The target is a YbaK/aminoacyl-tRNA synthetase-associated domain-containing protein from Acidipropionibacterium acidipropionici, or possibly one domain of it. The design is a 73-residue minibinder.

Target sequence: MTDLETALEQLLVERGVDHRLVHHGEIWTVDDGPAALSGEDAGPDAVVKTLAFDADGRWIFAAVAGDRRIAEGRLARSIGVARSRLRMLGADVIENQLGYQLGGLTPLHTDPRIDVVIDPSVAGRTMVYCALGTRSITVALAARDLVEVMQARVSAIARS

Starting binder: SRRERERRDRELAERFARRMEEAAARGDAAELYDIMQEVQQEFPDSSGGSPAEALRELTALYKELRERIERRR

Predicted complex (target, then binder):
Amino acid sequence: MTDLETALEQLLVERGVDHRLVHHGEIWTVDDGPAALSGEDAGPDAVVKTLAFDADGRWIFAAVAGDRRIAEGRLARSIGVARSRLRMLGADVIENQLGYQLGGLTPLHTDPRIDVVIDPSVAGRTMVYCALGTRSITVALAARDLVEVMQARVSAIARS
Amino acid sequence: SRRERERRDRELAERFARRMEEAAARGDAAELYDIMQEVQQEFPDSSGGSPAEALRELTALYKELRERIERRR
Repeated sequence: MTDLETALEQLLVERGVDHRLVHHGEIWTVDDGPAALSGEDAGPDAVVKTLAFDADGRWIFAAVAGDRRIAEGRLARSIGVARSRLRMLGADVIENQLGYQLGGLTPLHTDPRIDVVIDPSVAGRTMVYCALGTRSITVALAARDLVEVMQARVSAIARS
Repeated sequence: SRRERERRDRELAERFARRMEEAAARGDAAELYDIMQEVQQEFPDSSGGSPAEALRELTALYKELRERIERRR
């Protein structure tokens, strides 16, 4: 496991979060999932898609179900910034500073500069599957625990 | 209509592919990464049909171009 993967799982352990790790081949798309997550009940709606944004100098991890798209206007309104101030974080922050692989982004983090916003499509589930910072490990956990451990704002940020 | 959505998806995927090729030609791995993030936002991996096909094709292109950049370094 990478340093990031270890830190993220240790956060869950320290917070007493029941979870299960699934080690697999690289998952880039939904088509990779069935082979990689065989034996899991991980349909596209159970998978958490996370994108990272700069919102007027704030770092935001925004999460929706894997079968949804993020509505940037809704996200901007939910966090109180003008849409024009919302931009995706680039590789220099996500990969080089924070250590997330492309395809491995997850609501889980240990950096106090990051705020998490989670759509009801994620928060309304019993169980969810999200990455652990890379494309090769998925963590299964209760959606309510994800929201609680990340102190996430739950807000409607998905496109209709 | 279904045909209009499919045409839009193909056109958008072609624009992304051109941007990815241009970034790779400059050796700009960070730009390539950023473009692929946009791709993932625009083509949800669960929708099936032309969006899912576009995502698959662009992901394969990304993998190829990233390896090309890394080999040149």

The site on the target includes exposed hydrophobic residues (W28, V30, L51, M88, A91 and L102), a loop running from G66 to I70, and charged residues such as D31 and R69. The binder meets it with its second and third helices and the loop between them.

All the structures and binding outcomes here are predicted by computer, not measured. Each mutant carries one or more swaps in the binder and is compared with the incumbent, the best design up to that point.

## Mutant 1: E42N

Should E42N be made, recognition of the target is predicted to deteriorate. The binder's E42, on helix 2, forms a salt bridge with the target's R159 and hydrogen-bonds through its backbone to R69. With asparagine, the binder cannot be placed reliably. The new side chain is shorter and neutral, so losing a negative charge beside these arginines is a plausible cause.

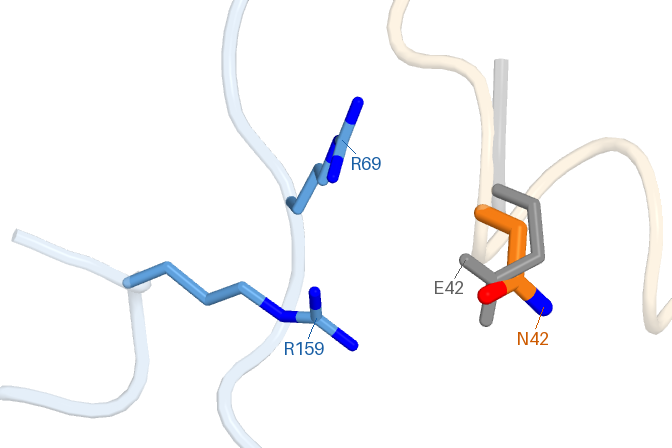
E42N near the target's R69 and R159, with the old side chain in gray, the new one in orange and target residues in blue. Here and below, any dashes link polar atoms that lie close in one sampled model; the discussion ignores those that don't recur across predictions.

## Mutant 2: E38A, Q41E, Y62E

The binder with E38A, Q41E and Y62E is expected to bind less avidly than the incumbent. On helix 2, E38 only grazes the target's M88, while Q41 rests against L51 and I70 and hydrogen-bonds to the I70 backbone. On helix 3, Y62 lies against the target's W28 and L102. No dependable complex emerges. Putting charges against hydrophobic surfaces may be the trouble, though the swaps cannot be judged separately.

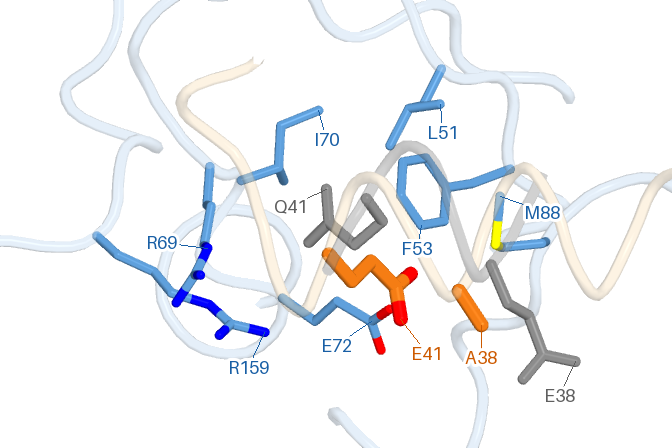
Q41E and E38A laid onto the earlier pose, near the target's L51, I70 and M88.

## Mutant 3: P44M

P44M seems to diminish predicted affinity. The binder's P44 sits in the loop between helices 2 and 3, nestled against the target's D67, R68 and R69. With methionine there, the binding mode becomes uncertain. Proline restricts the backbone, and a long, flexible replacement may both loosen the loop and fit poorly.

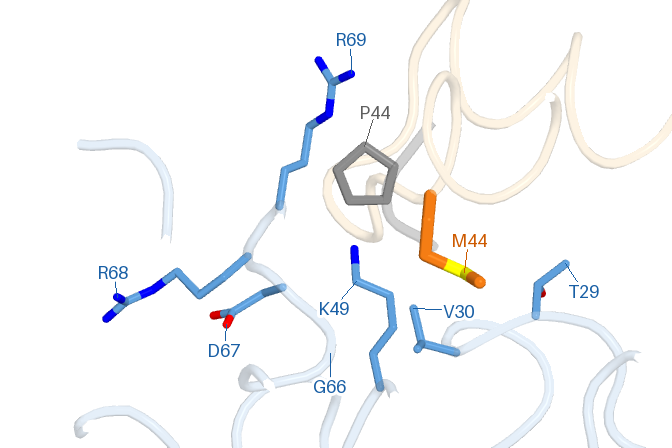
P44M beside the target's D67, R68 and R69.

## Mutant 4: A30F, Y33R, E38S

With A30F, Y33R and E38S, the binder is predicted to be looser than the incumbent. All three lie on helix 2. A30 and E38 merely brush the target's A91 and M88, respectively, but Y33 presses against A91, E95 and L102. The mutant finds no convincing position. Arginine may be a poor substitute for a ring on this partly hydrophobic patch, or the new phenylalanine may crowd it.

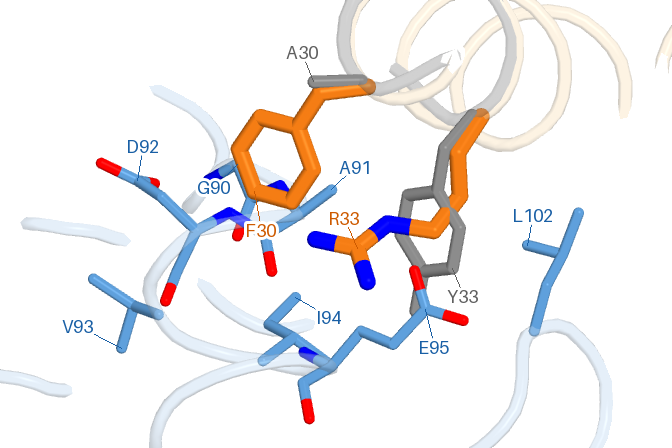
Y33R and A30F laid onto the earlier pose, near the target's A91, E95 and L102.

## Mutant 5: Y33M, E42F, D45F

Should Y33M, E42F and D45F be made together, modelled recognition will decline. The binder gives up the ring at 33, the charge that pairs with the target's R159, and a loop aspartate that touches the target's T29 and V30. Its placement is now unresolved. E42 has already proved sensitive, so its loss may contribute, but any of the swaps could matter.

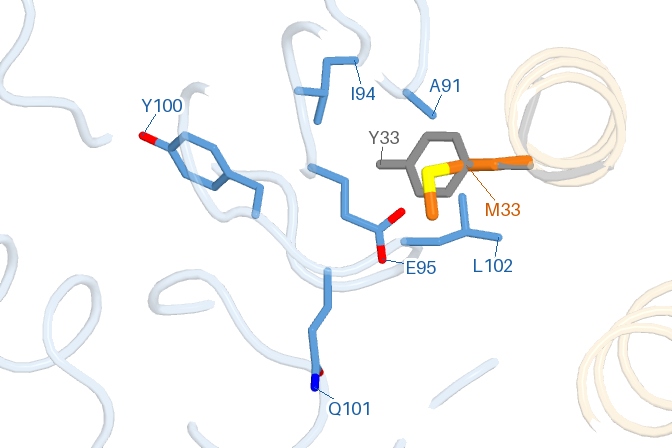
Y33M laid onto the earlier pose, near the target's A91, E95 and L102.

## Mutant 6: Y33I, D34F, Q41W

The binder with Y33I, D34F and Q41W should, by prediction, bind less avidly than the incumbent. Besides removing the tyrosine again, this replaces D34 and Q41, which hydrogen-bond to the target's backbone at A91 and I70, respectively. No trustworthy arrangement results. Bulky rings may not fit where these smaller polar side chains sit, and extra hydrophobic surface is of little use without a fit.

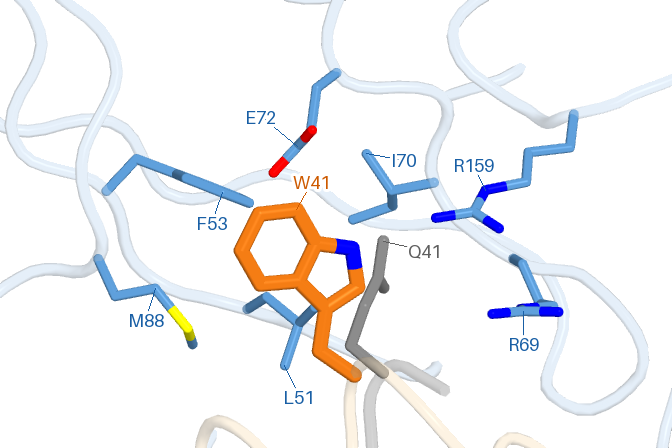
Q41W near the target's L51, I70 and M88.

## Mutant 7: T59S

T59S seems to enhance predicted affinity. The binder's T59, on helix 3, touches the target's W28 and T29, whereas serine, a methyl group smaller, touches only T29.

Other contacts rearrange. The binder's Q40 reaches the target's L102, L55 moves from T29 to V30, and D45 leaves T29 and meets the target's P44. The backbone hydrogen bond from the binder's E42 to R69 disappears. Perhaps the smaller residue lets the binder settle more comfortably, since the local contact alone does not explain the gain. This mutant becomes the incumbent.

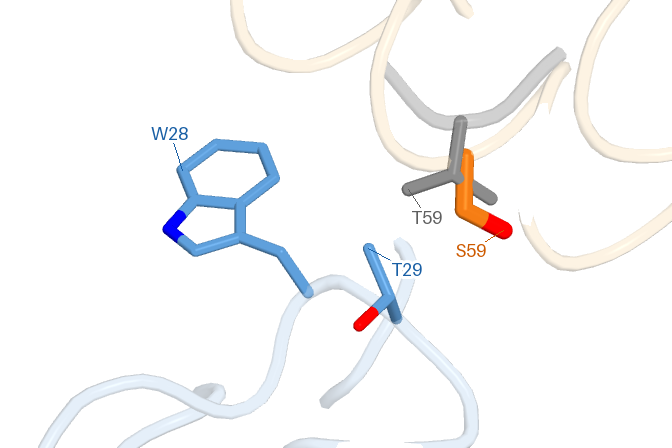
T59S beside the target's W28 and T29.

## Mutant 8: Q41L, D45S, S46T

With Q41L, D45S and S46T, the binder is computed to be far looser than the incumbent. L41 still touches the target's L51 and I70 and adds E72, but loses glutamine's hydrogen bond. T46 gains a contact with the target's D67.

In the incumbent, the binder's D45 lies against the target's V30 and P44 and makes a backbone-to-backbone hydrogen bond with G66. Serine keeps only V30. The whole binder shifts, with L55 leaving V30 and R56 losing its packing against V30 and D31. A weakened loop anchor could explain this, though the swaps are confounded.

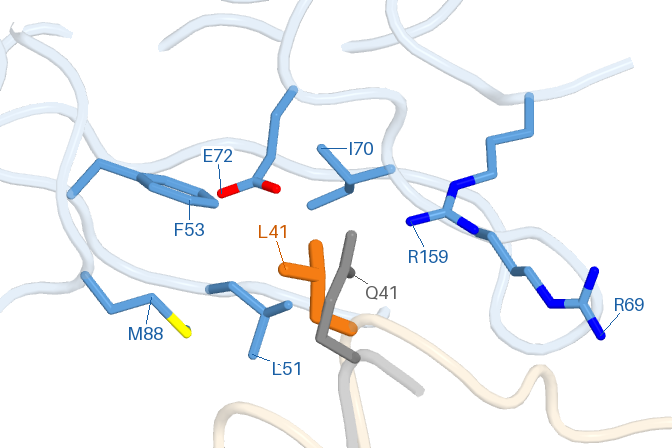
Q41L near the target's L51, I70 and E72.

## Mutant 9: D45S

Should D45S be made alone, recognition is predicted to deteriorate sharply. The binder no longer has a well-defined position, so this swap is sufficient to do serious harm and may account for the previous result. Serine could in principle make the same backbone bond to the target's G66. That suggests the aspartate side chain matters, perhaps by fitting against the target's V30 and P44 or by holding the loop in shape.

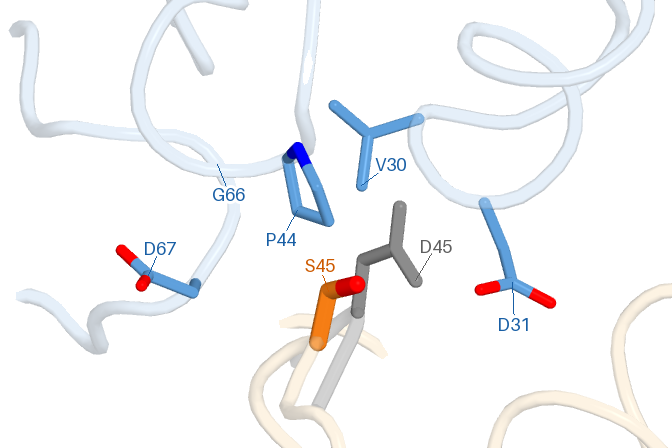
D45S near the target's V30, P44 and G66.

## Mutant 10: D45A, L55D, K63Q

The binder with D45A, L55D and K63Q is expected to bind far less avidly than the incumbent. The loop aspartate goes again. On helix 3, a charge replaces the leucine that covers the target's V30, and glutamine replaces the lysine lying along W28. The complex cannot be modelled with confidence. Disturbing both D45 and L55 around V30 is a reasonable suspect, and the effect of K63Q remains unknown.

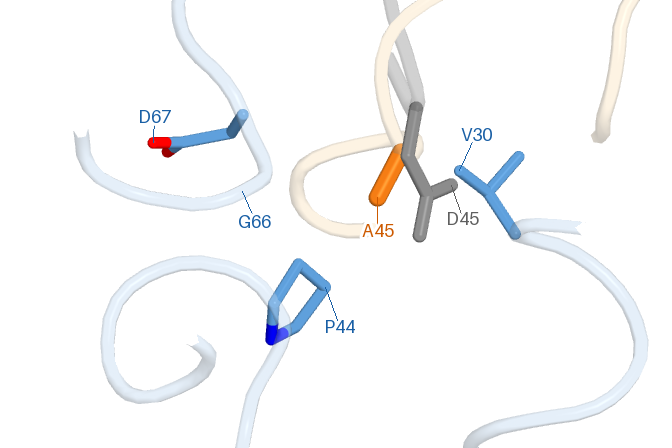
D45A near the target's V30, P44 and G66.

## Mutant 11: A30Y, Q41L, A52T

Together, A30Y, Q41L and A52T seem to diminish computed affinity. The binder adopts a different pose. Position 30, formerly just skimming the target's A91, now sets a tyrosine against L51, F53, I70 and E72, with a hydrogen bond to E72. The binder's L41 has no lasting contact, and T52 loses alanine's faint touch on V30. The tyrosine takes over the patch that Q41 occupied, and its good local contacts apparently do not repay the rearrangement.

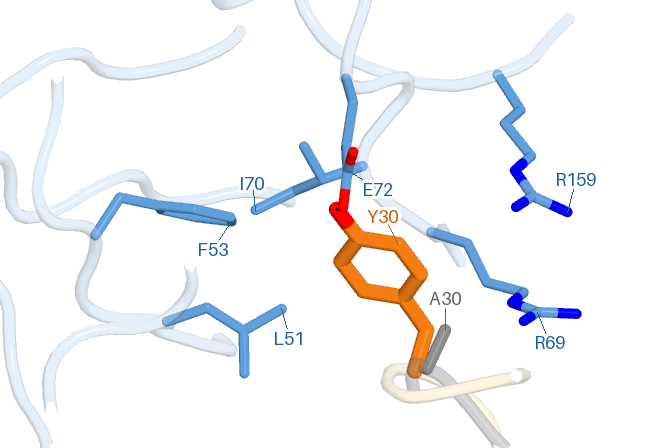
A30Y near the target's L51, F53, I70 and E72, with the old binder laid onto the new pose.

## Mutant 12: Y33I, Q40I, R56L

With Y33I, Q40I and R56L, the prediction is a far looser binder. In the incumbent, Y33 spreads across the target's A91, I94, E95, Q101 and L102 and hydrogen-bonds to the Y100 backbone. Q40 touches the target's L102 and bonds through its own backbone to K49. R56 lies against V30 and forms a salt bridge with D31. The mutant has no clear docking position, perhaps because aliphatic side chains cannot replace the tyrosine's hydrogen bond or the arginine's charge.

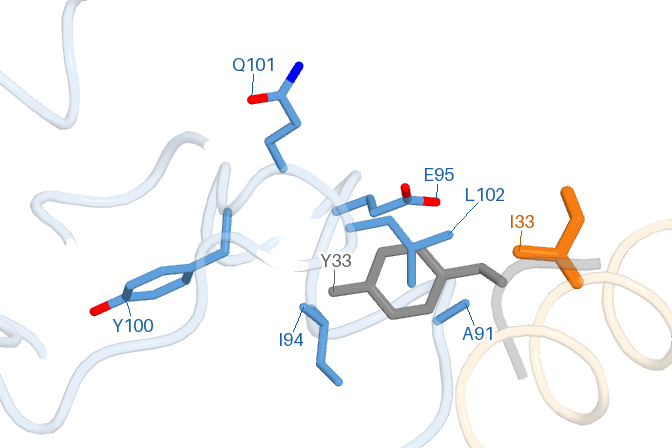
Y33I near the target's A91, I94, Y100 and L102.

## Mutant 13: Q41L, S46T, S47K

Should Q41L, S46T and S47K be made, recognition is predicted to improve greatly. L41 gives up glutamine's contact and hydrogen bond with the target's I70, and sits against L51, E72 and M88. In the binder's loop, T46 lightly touches the target's D67, while K47, like the serine before it, has no persistent partner. The binder's E42 regains its backbone bond to R69, and Q40 leaves L102.

Leucine plausibly suits the hydrophobic L51 and M88, but it also appeared in two losing mutants, so it is no guarantee. Compared with mutant 8, this design keeps D45 and adds K47. No swap can take sole credit, and all three pass into the new incumbent.

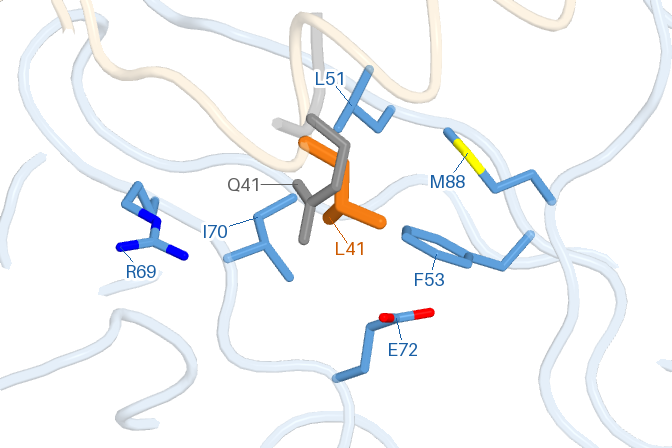
Q41L near the target's L51, E72 and M88.

## Mutant 14: Y62F

The binder with Y62F is expected to bind far less avidly than the incumbent. Its Y62 rests against the target's W28, and phenylalanine keeps the ring while dropping the hydroxyl. Even so, the predicted placement becomes unreliable. No hydrogen bond to the target is seen for that hydroxyl, so the contacts do not explain the loss.

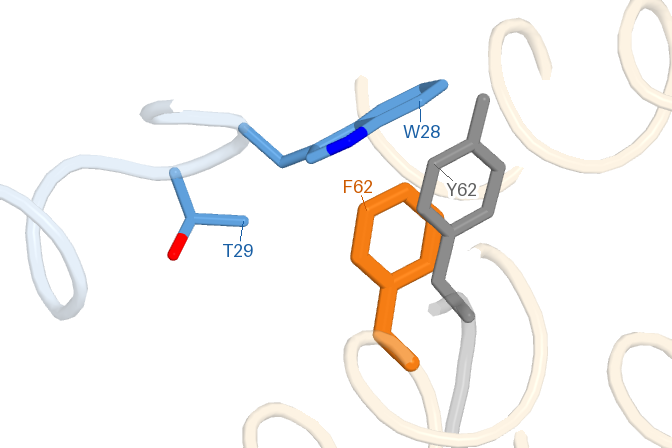
Y62F beside the target's W28 and T29.

## Mutant 15: D45S, Y62F, R68E

D45S, Y62F and R68E seem to diminish modelled affinity severely. The binder's R68, on helix 3, has no regular contact with the target. The other swaps alter the loop residue by the target's G66 and the ring against W28, and each has been damaging alone. They probably explain the lack of a settled complex, which the charge reversal does not rescue.

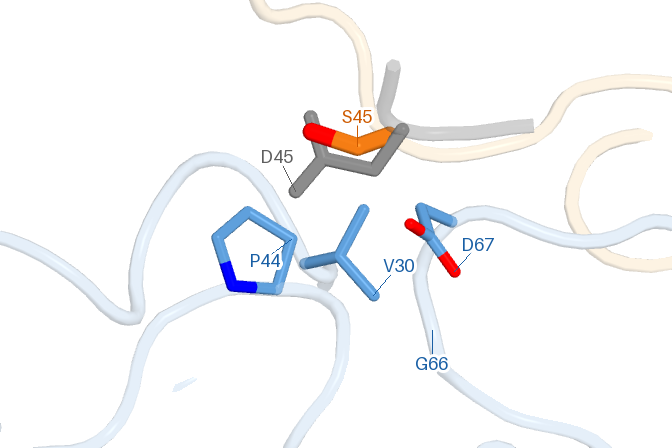
D45S near the target's V30, P44 and G66.

## Mutant 16: R56L

With R56L alone, the binder is predicted to be far looser than the incumbent. Its R56 lies against the target's D31 and forms a salt bridge with it. Leucine is shorter and cannot pair with a carboxylate, and no credible binding mode remains. The charge pair likely helps hold helix 3 in place, which also fits mutant 12.

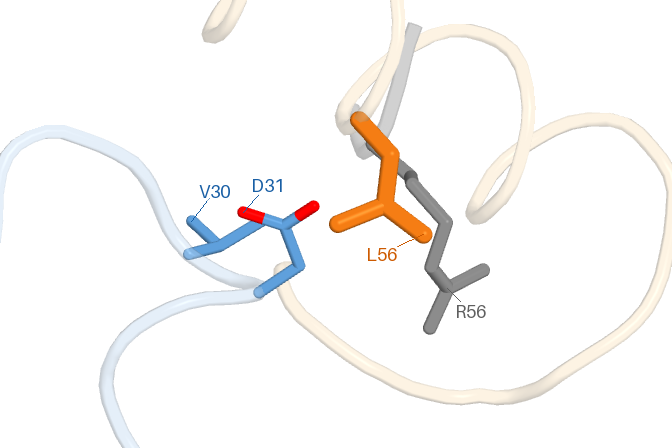
R56L beside the target's V30 and D31.

## Mutant 17: Y33L

Should Y33L be made, computed recognition will fall steeply. The binder's Y33 now covers the target's A91, I94 and L102, and with leucine the docking is indeterminate. Hydrophobicity alone appears insufficient here, and the reach and flat face of tyrosine may be what counts. The losses with arginine, methionine and isoleucine agree, though those came with other swaps.

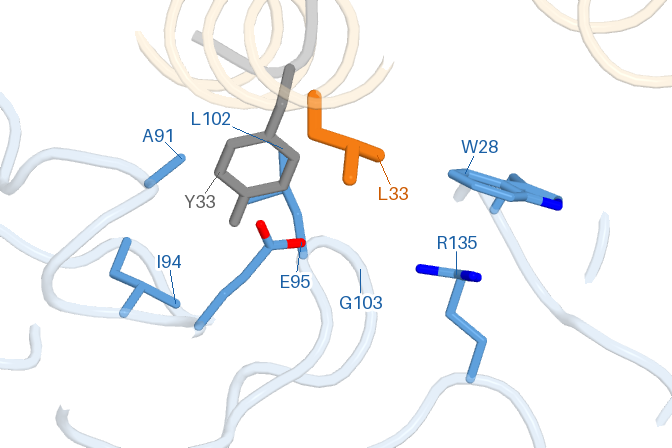
Y33L near the target's A91, I94 and L102.

## Mutant 18: M36L, D45S, Y62F

The binder with M36L, D45S and Y62F is predicted to bind far less avidly than the incumbent. Its M36, on helix 2, touched the target's L102 at the start but no longer has a stable contact. Again there is no secure placement. With both the loop aspartate and the tyrosine against the target's W28 replaced, the result says little about M36L itself.

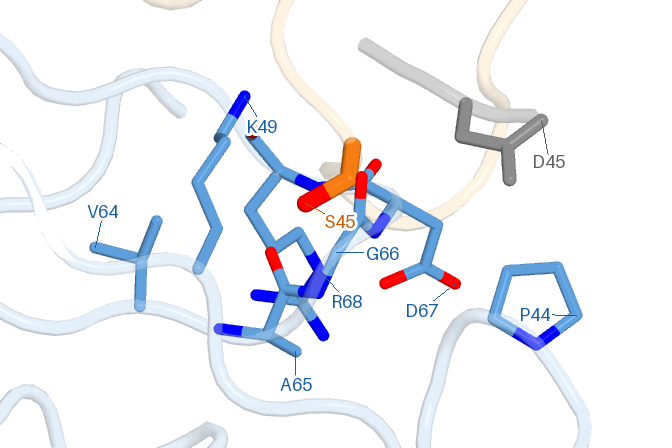
D45S laid onto the earlier pose, near the target's P44, G66 and D67.

## The resulting design

The best design is mutant 13, which differs from the start by Q41L, S46T, S47K and T59S. It is predicted to bind far better than the starting binder, with a confidently modelled interface.

Final binder: SRRERERRDRELAERFARRMEEAAARGDAAELYDIMQEVQLEFPDTKGGSPAEALRELSALYKELRERIERRR

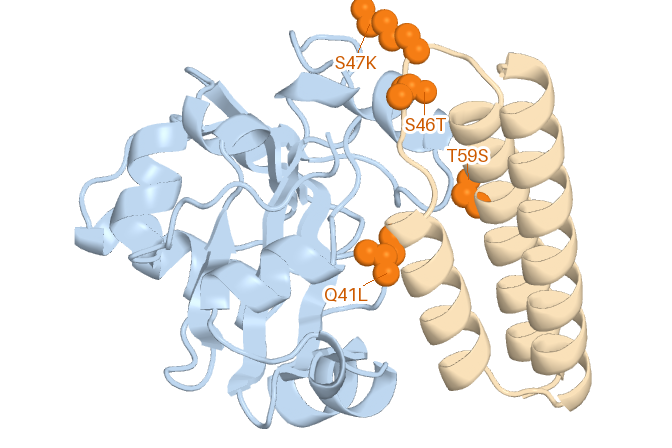
The whole final complex, with the target in pale blue, the binder in pale orange and the side chains that differ from the start as orange spheres.

## What this target wants

On the binder's helix 2, the predictions favor tyrosine at 33 over the target's A91, I94 and L102, and an acidic residue at 42, which ends up in a salt bridge with R69. Leucine at 41 fits against the target's L51 and M88, though its support comes only in combination with T46 and K47. The binder's D34, Q37 and Q40 also make contacts, but none was tested alone.

In the binder's loop, they favor proline at 44 against the target's D67 to R69, and aspartate at 45 beside V30 and G66. On helix 3, they favor arginine at 56 for the target's D31, a small serine at 59 by T29, and tyrosine at 62 against W28. The binder's L55 and K63 complete this face, with less direct evidence.

The predictions argue against replacing the charged anchors with neutral or greasy residues, and against adding large rings simply to gain contacts. Even mild-looking swaps such as Y62F and D45S are costly in the models, so the design they favor keeps these anchors intact and adjusts the fit around them.